Interviewer: The target is a DUF7659 family protein from Thiothrix.

Target sequence: MKSRTEYHESGITAILDKYGAFFAFSQGQYNRNAKTGVEYTSFGSGLLVPKPHAEAVAAELVENSTNAVKQDINENGITAIIKRELSNHEYGYTRDIADTLSVLEPYGVTAQQVQAIADSMDWSDY

Starting minibinder sequence: SLSPEEAEEIQEKIYEESEKVLKKNKGDPKKKRKFLRYLKEQIKKYPEIKSLKDMLEYFKIML

Predicted complex (target, then binder):
């Protein structure tokens, strides 16, 4: 079963390369990636986008995410996706669905739906 | 308290290790999950390095 990010990763990389956008978390990373004379705007989470391309990048990232979510649901079904994300986001350790709900917000799942599936799974190794 | 140079060095080191973990564990969400916990601990340890929260969100996207 593919991870959630495998549905997004190549499209995100392609969009950022197309518009000269990049992630930077330090001044050194910024200096290595930024082009002289280009003004950047922050999209949050360390993402820097050339200001003239901000609207295009935003639109293409939304489309990429929409298609990735649709493909994930089509290939796996929502129940399997919820089980995958519960395991990936530490439910077995924390018994807390908050991280799973956060990453599945675009999928339209409810807290009740996620909790019910978590309750149906075997967490006895935790 | 950390100097700006110390903070940047620490952040760069954490980023490099995080990229290695992501690449090494492609398709293994359980190992990636343990790494995200490590990164949350680094945020608690270095609250003055605000870019670590941005880094956490980046790696959540990549996991």
């Amino acid at each position: 079963m593919k991870s959630r990010t495998e549905y997004h990763e190549s499209g995100i990389t392609a969009i950022l390369d197309k518009y000269g956008a990049f992630f930077a978390f330090s001044q050194g990373q910024y200096n290595r990636n930024a082009k002289t004379g280009v003004e950047y705007t922050s999209f949050g989470s360390g993402l820097l986008v050339p200001k003239p391309h901000a609207e295009a990048v935003a639109a293409e990232l939304v489309e990429n995410s929409t298609n990735a979510v649709k493909q994930d649901i089509n290939e796996n079904g929502i129940t399997a996706i919820i089980k995958r994300e519960l395991s990936n986001h530490e439910y077995g350790y924390t018994r807390d669905i908050a991280d799973t709900l956060s990453v599945l917000e675009p999928y339209g799942v409810t807290a009740q739906q996620v909790q019910a599936i978590a309750d149906s799974m075997d967490w006895s190794d935790y | 308290s950390l100097s700006p140079e110390e903070a940047e060095e620490i952040q760069e080191k954490i980023y490099e290790e995080s990229e290695k973990v992501l690449k090494k564990n492609k398709g293994d969400p359980k190992k990636k999950r343990k790494f995200l916990r490590y990164l949350k601990e680094q945020i608690k340890k270095y609250p003055e390095i605000k870019s670590l929260k941005d880094m956490l969100e980046y790696f959540k996207i990549m996991l």

Every structure and outcome here is predicted rather than measured. What does K30L do in the binder?

Designer: K30 sits in helix 2 and has no lasting contact with the target. The mutation is predicted to be neutral. Leucine makes no lasting contact either, which probably explains the indifference. The starting design remains the parent sequence, the best so far, on which each variant is built.

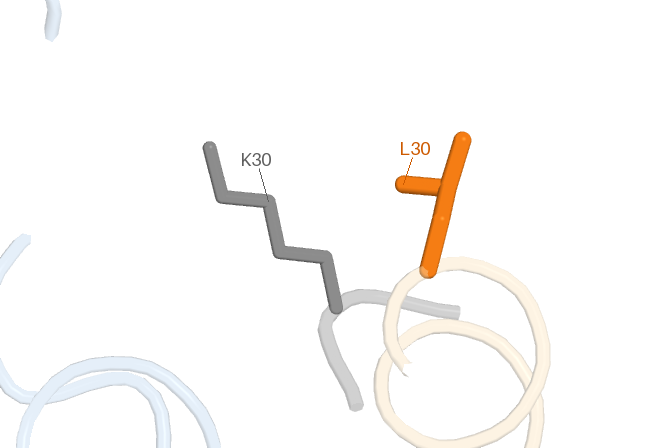
K30L, with no target residue near enough to draw; close-ups show the old side chain in gray, the new one in orange and target residues in blue. The close-ups each come from a single predicted structure, whose polar contacts are dashed; the description keeps to bonds found in a majority of the models.

Interviewer: What about R37Q, in the same helix?

Designer: The binder's R37 rests against target E90 and Y93 and forms a salt bridge with E90. Predicted affinity is about the same with glutamine. Those contacts go, as does the bridge from binder K40 to target D99, but binder R33 now meets Y93 and may partly compensate.

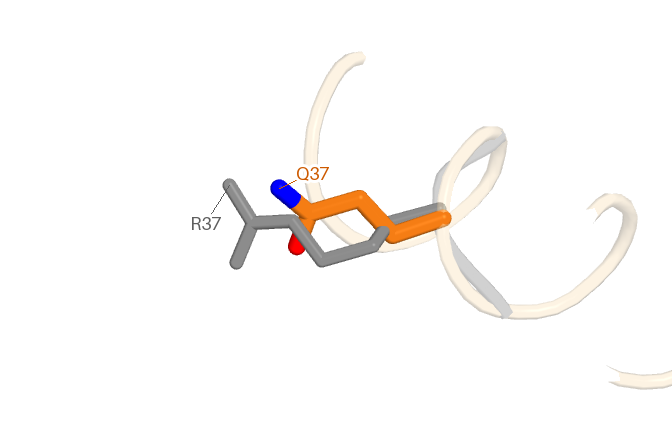
R37Q, with the old binder laid onto the new pose and no target residue near enough to draw.

Interviewer: And reversing the charge, with R37D?

Designer: This replaces the same arginine beside target E90 and Y93, and it too is predicted to be neutral. Aspartate does not engage the target, while binder R33 gains contact with Y93 and a backbone hydrogen bond to E90. The salt bridge seems dispensable in this parent sequence, which stays unchanged.

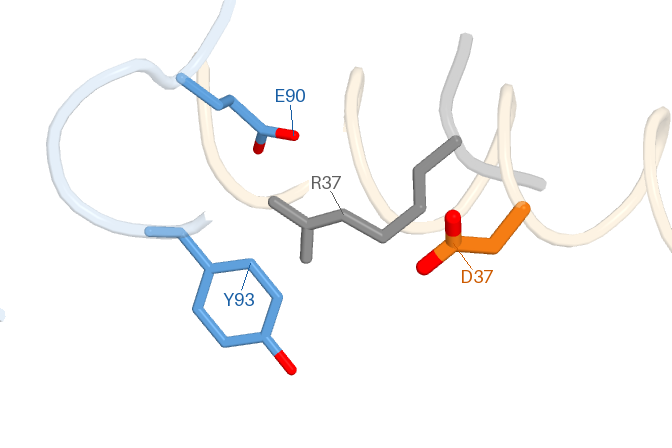
R37D, with target E90 and Y93.

Interviewer: What does E12A change in helix 1?

Designer: Binder E12 lies against target S26, hydrogen bonds to it, and pairs with the charge of target R32. Predicted affinity holds level. Alanine loses these interactions, while binder K60 picks up target H89. Exposed polar contacts often add little because water competes for them, which may apply here. The mutation is not kept.

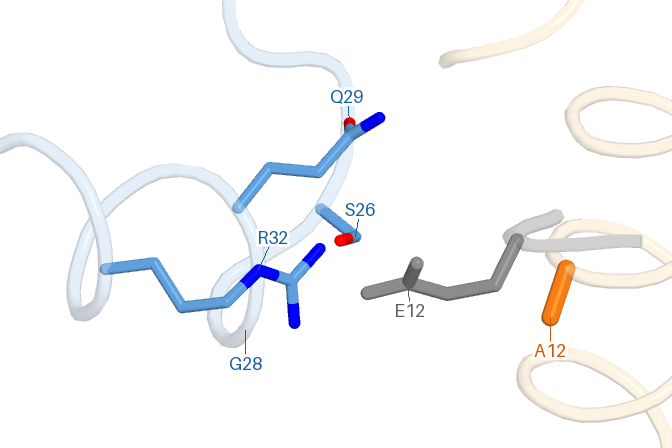
E12A, with target S26, G28, Q29 and R32.

Interviewer: How does the neighboring Q11Y fare?

Designer: Binder Q11 touches F25 and S26 in a target loop and hydrogen bonds to the F25 backbone. Predicted affinity falls sharply. The variant has no reliably modelled binding arrangement, so I can't describe new contacts. One possibility is that the rigid tyrosine ring is too large to fit against this loop.

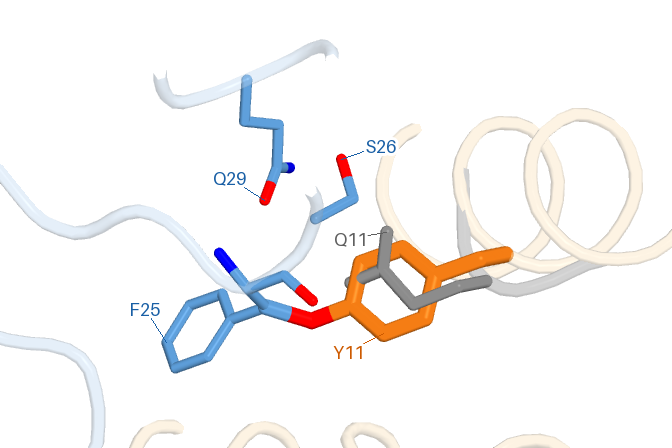
Q11Y, with target F25, S26 and Q29.

Interviewer: What happens with I61M, in helix 3?

Designer: Binder I61 only grazes target R4 and T5. Predicted affinity is much higher with methionine, and this variant becomes the parent sequence. M61 makes a backbone hydrogen bond to target R4. In helix 2, binder L36 now meets target E90, and R37 gains a backbone hydrogen bond to it. Meanwhile, binder Q11 loses target F25, and binder Y15 loses target Q29. A flexible, unbranched side chain may let the binder settle differently, since the changes extend well beyond the mutation.

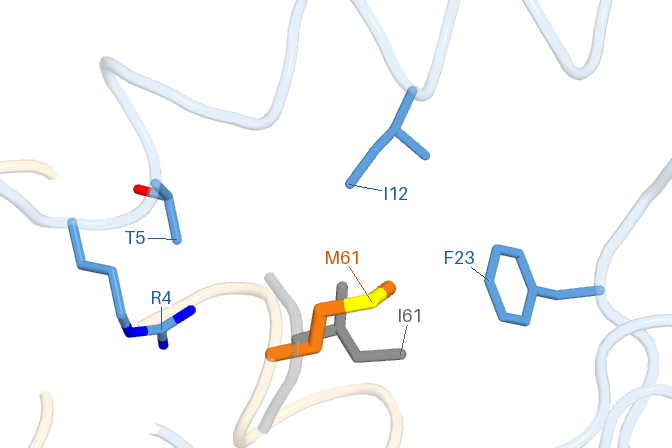
I61M, with target R4, T5, I12 and F23.

Interviewer: What about E8Q and P29K together?

Designer: Binder E8, in helix 1, lies against target S26 and Q27 and hydrogen bonds to the backbone of Q27 and G28. Binder P29, in helix 2, just brushes target N88. The pair is predicted to be strongly deleterious. Q8 hardly reaches its former partners, K29 only skims target R84 and N88, and several helix 2 contacts with target E90 disappear. A negative charge suits the exposed backbone amides at the start of a helix, so losing glutamate could matter, but its effect can't be separated from that of losing proline.

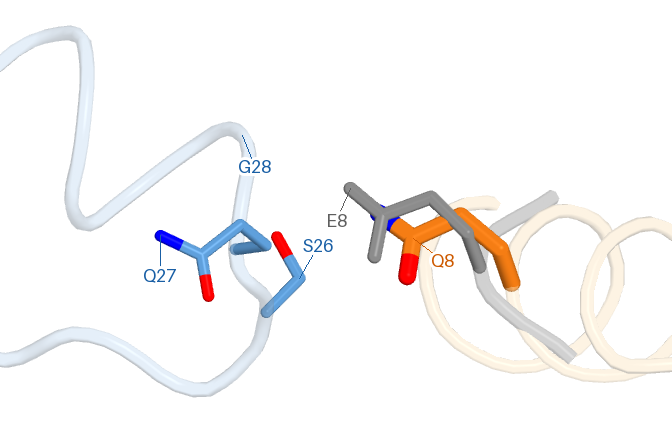
E8Q, with target S26, Q27 and G28.

Interviewer: And R33Q, in helix 2?

Designer: In this parent sequence, binder R33 leans on target E90. Predicted affinity is essentially unchanged. Glutamine hydrogen bonds to target Y126 and the S87 backbone, and it contacts target E90, Y93 and Y126. The added contacts bring no evident advantage, for reasons the structure doesn't reveal, so R33 stays.

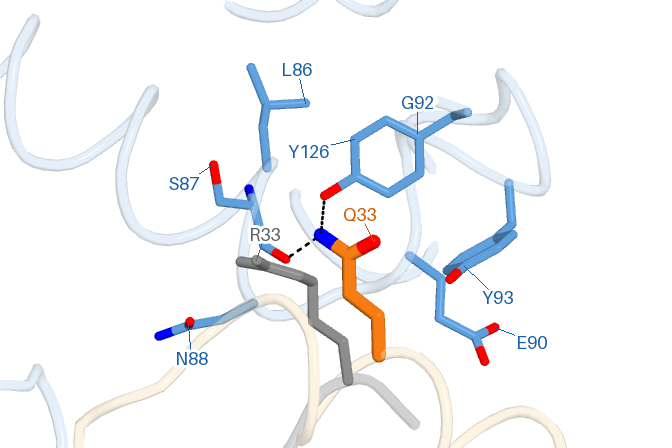
R33Q, with target residues including S87, E90, Y93 and Y126.

Interviewer: How does R37M do in this background?

Designer: Binder R37 now has both a salt bridge and a backbone hydrogen bond to target E90, and it rests on target Y93. Predicted affinity is lower with methionine, which barely reaches E90. A long, uncharged chain apparently can't stand in for arginine here.

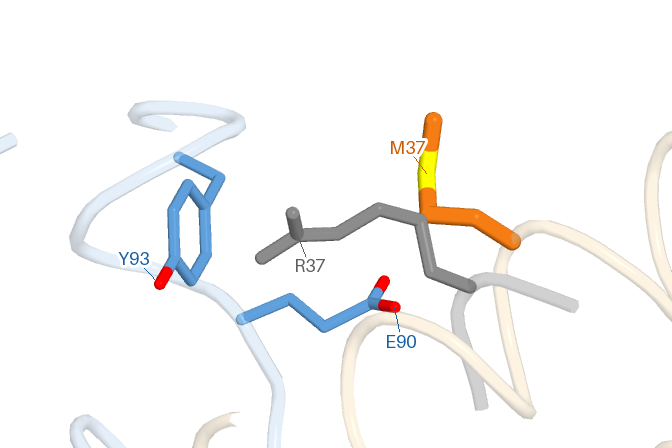
R37M, with target E90 and Y93.

Interviewer: Back in helix 1, what does E12Y do?

Designer: Binder E12 still holds target S26 and R32. This mutation is predicted to be highly deleterious. Tyrosine only brushes R32, and nearby, binder E8 loses its packing against target Q27, as does binder Q11 against target S26. Alanine was tolerated in the earlier parent sequence, so I suspect the ring's bulk disturbs this patch more than the missing charge does.

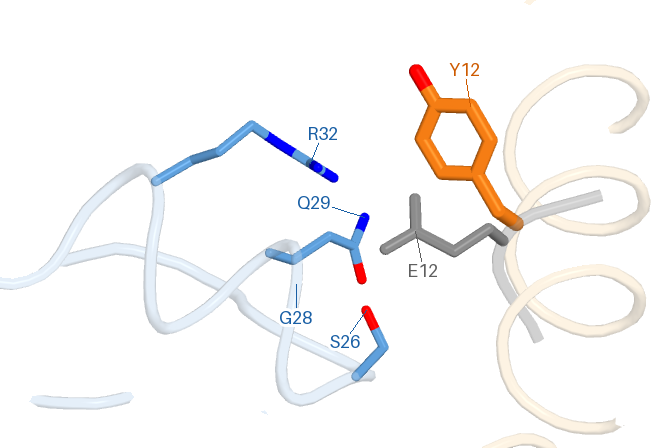
E12Y, with target S26, G28, Q29 and R32.

Interviewer: What about R37A?

Designer: It removes the binder side chain that reaches target E90 and Y93. Predicted affinity falls. Alanine scarcely contacts E90, and although binder R33 moves onto Y93, that appears insufficient. Glutamine and aspartate were neutral before I61M, whereas methionine and alanine are deleterious after it. The binder may have come to depend more on R37, though the substitutions differ as well as the backgrounds.

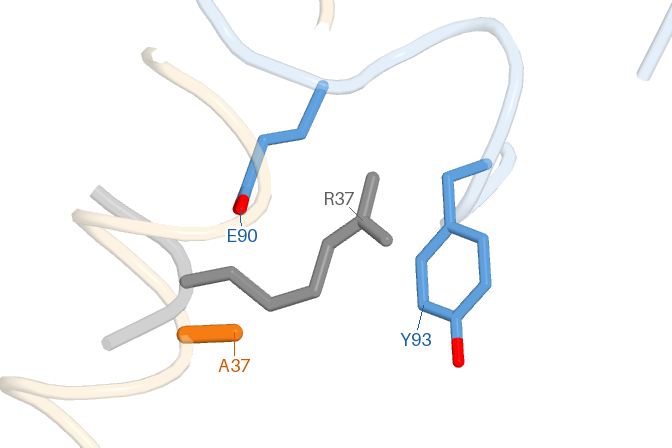
R37A, with target E90 and Y93.

Interviewer: And Q11I, in helix 1?

Designer: Since I61M, binder Q11 has rested only on target S26. Isoleucine is predicted to be beneficial and joins the parent sequence. It contacts both F25 and S26 of the target, although binder K60 loses its backbone hydrogen bond to target R4. With glutamine's hydrogen bond already gone, a compact hydrophobic group probably suits the F25 ring better, fitting where tyrosine may have been too bulky.

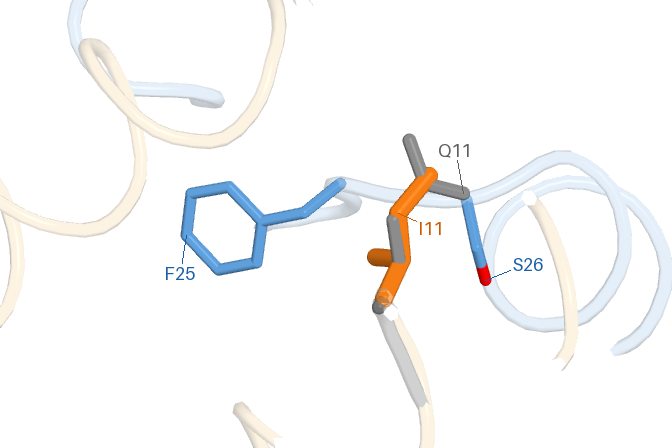
Q11I, with target F25 and S26.

Interviewer: What comes of combining F59V and L63M?

Designer: Binder F59, in helix 3, makes no persistent target contact, and L63, at the tail, sits against target H89. Together the mutations are predicted to be neutral. V59 stays off the interface, while M63 keeps H89 and adds packing and a backbone hydrogen bond with target N88. Binder M61 trades target V103 for F23. Gains and losses may cancel, and the pair is not adopted.

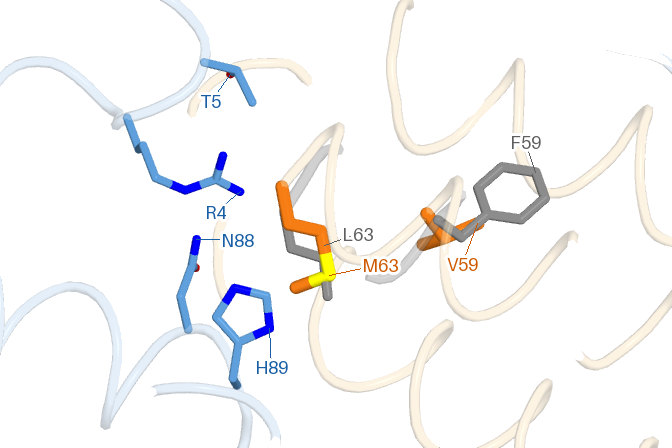
L63M and F59V, with target R4, T5, N88 and H89.

Interviewer: And L36Y together with L63M?

Designer: Binder L36, in helix 2, touches target E90, and L63 again starts against target H89. Predicted affinity rises, so both mutations enter the parent sequence. Y36 lies against target D99 and hydrogen bonds to it, while M63 retains H89 and makes its backbone hydrogen bond to target N88. Binder K60 also regains its bond to target R4. Tyrosine offers this acidic surface a donor that leucine lacks, which is a plausible contribution, but this variant can't divide the credit between the mutations.

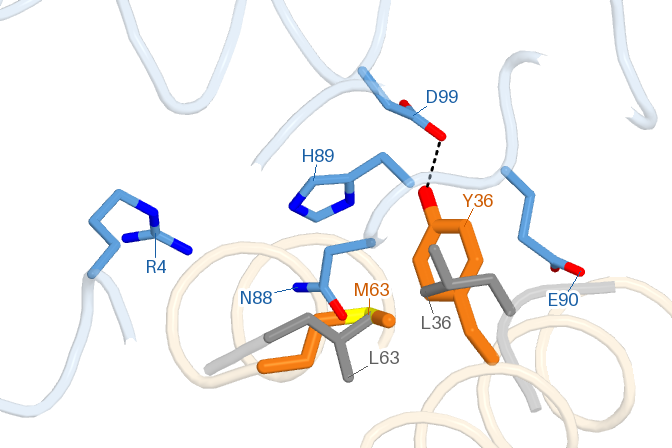
L63M and L36Y, with target R4, N88, H89, E90 and D99.

Interviewer: What happens with Y36F?

Designer: That removes only the hydroxyl through which binder Y36 bonds to target D99. The change is predicted to be deleterious. Phenylalanine has no stable target contact, and binder K60 loses a hydrogen bond to target S102. This suggests that the hydroxyl matters and a ring alone is not enough, so Y36 stays.

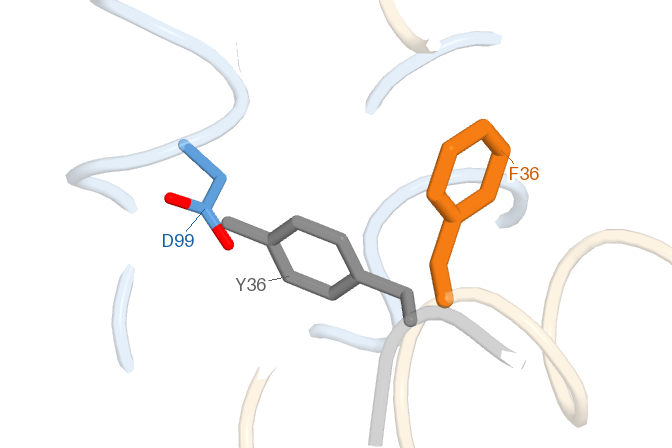
Y36F, with target D99.

Interviewer: How does F59V do by itself?

Designer: Binder F59 still does not engage the target. Predicted affinity hardly moves. Valine doesn't engage it either, consistent with a position that contributes little to the interface, despite small contact shifts elsewhere. The parent sequence keeps F59.

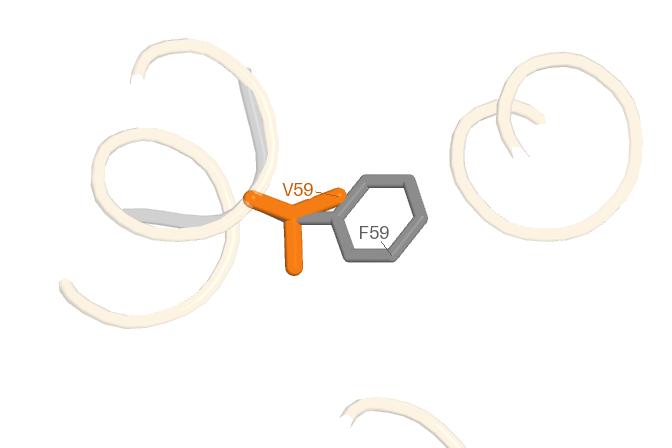
F59V, with no target residue near enough to draw.

Interviewer: What about E19M, in helix 1?

Designer: Binder E19 has no regular partner on the target. Predicted affinity is lower, and the mutation is dropped. Methionine finds no partner either, while binder M61 replaces M62 against target F23. The contacts don't explain this result.

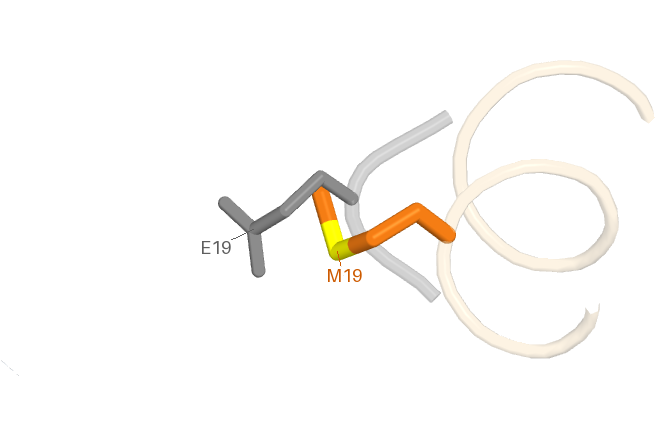
E19M, with no target residue near enough to draw.

Interviewer: Which design is best overall?

Designer: The one carrying Q11I, L36Y, I61M and L63M. Its predicted affinity is far higher than that of the starting design, and its interface is modelled with confidence.

Final sequence: SLSPEEAEEIIEKIYEESEKVLKKNKGDPKKKRKFYRYLKEQIKKYPEIKSLKDMLEYFKMMM

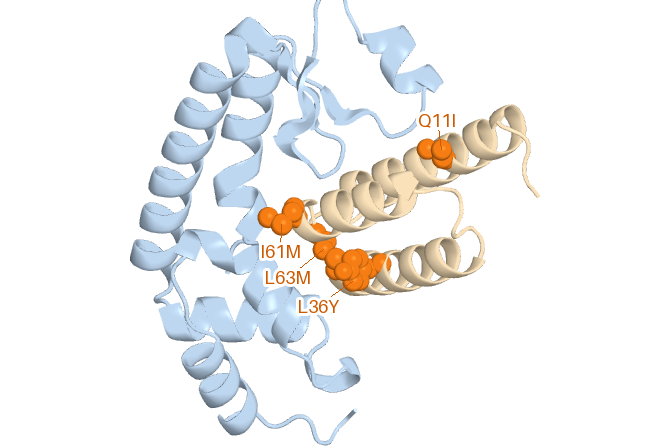
The whole final complex, with the target in pale blue, the binder in pale orange and side chains that differ from the start as orange spheres.

Interviewer: What does this target want from a binder?

Designer: The predictions favor close packing around target F25. Binder I11, Y15, S51, D54, M55 and Y58 surround it, and Y58 and M62 cover target F23. Of these binder positions, only 11 was varied, and it favors a compact hydrophobic side chain. Next to that patch, binder glutamates 8 and 12 suit the target's backbone around Q27 to Q29 and its R32, although E12 could be replaced by alanine in the starting design and E8 was never changed alone.

The target's acidic residues favor donors and positive charge: tyrosine at binder position 36 for D99, which binder K60 also reaches, and arginine at 37 for E90. Near the binder's end, flexible methionine is favored at 61, beside target R4 and V103. Methionine at 63 fits against target N88 and H89, though its separate value is unknown.

The predictions argue against tyrosine at binder positions 11 and 12, the E8Q and P29K pair, removing the Y36 hydroxyl, and replacing R37 with a nonpolar residue once M61 is present. Away from the interface, binder positions 30 and 59 tolerate the mutations tried, but E19M shows that a lack of contacts does not guarantee freedom to change.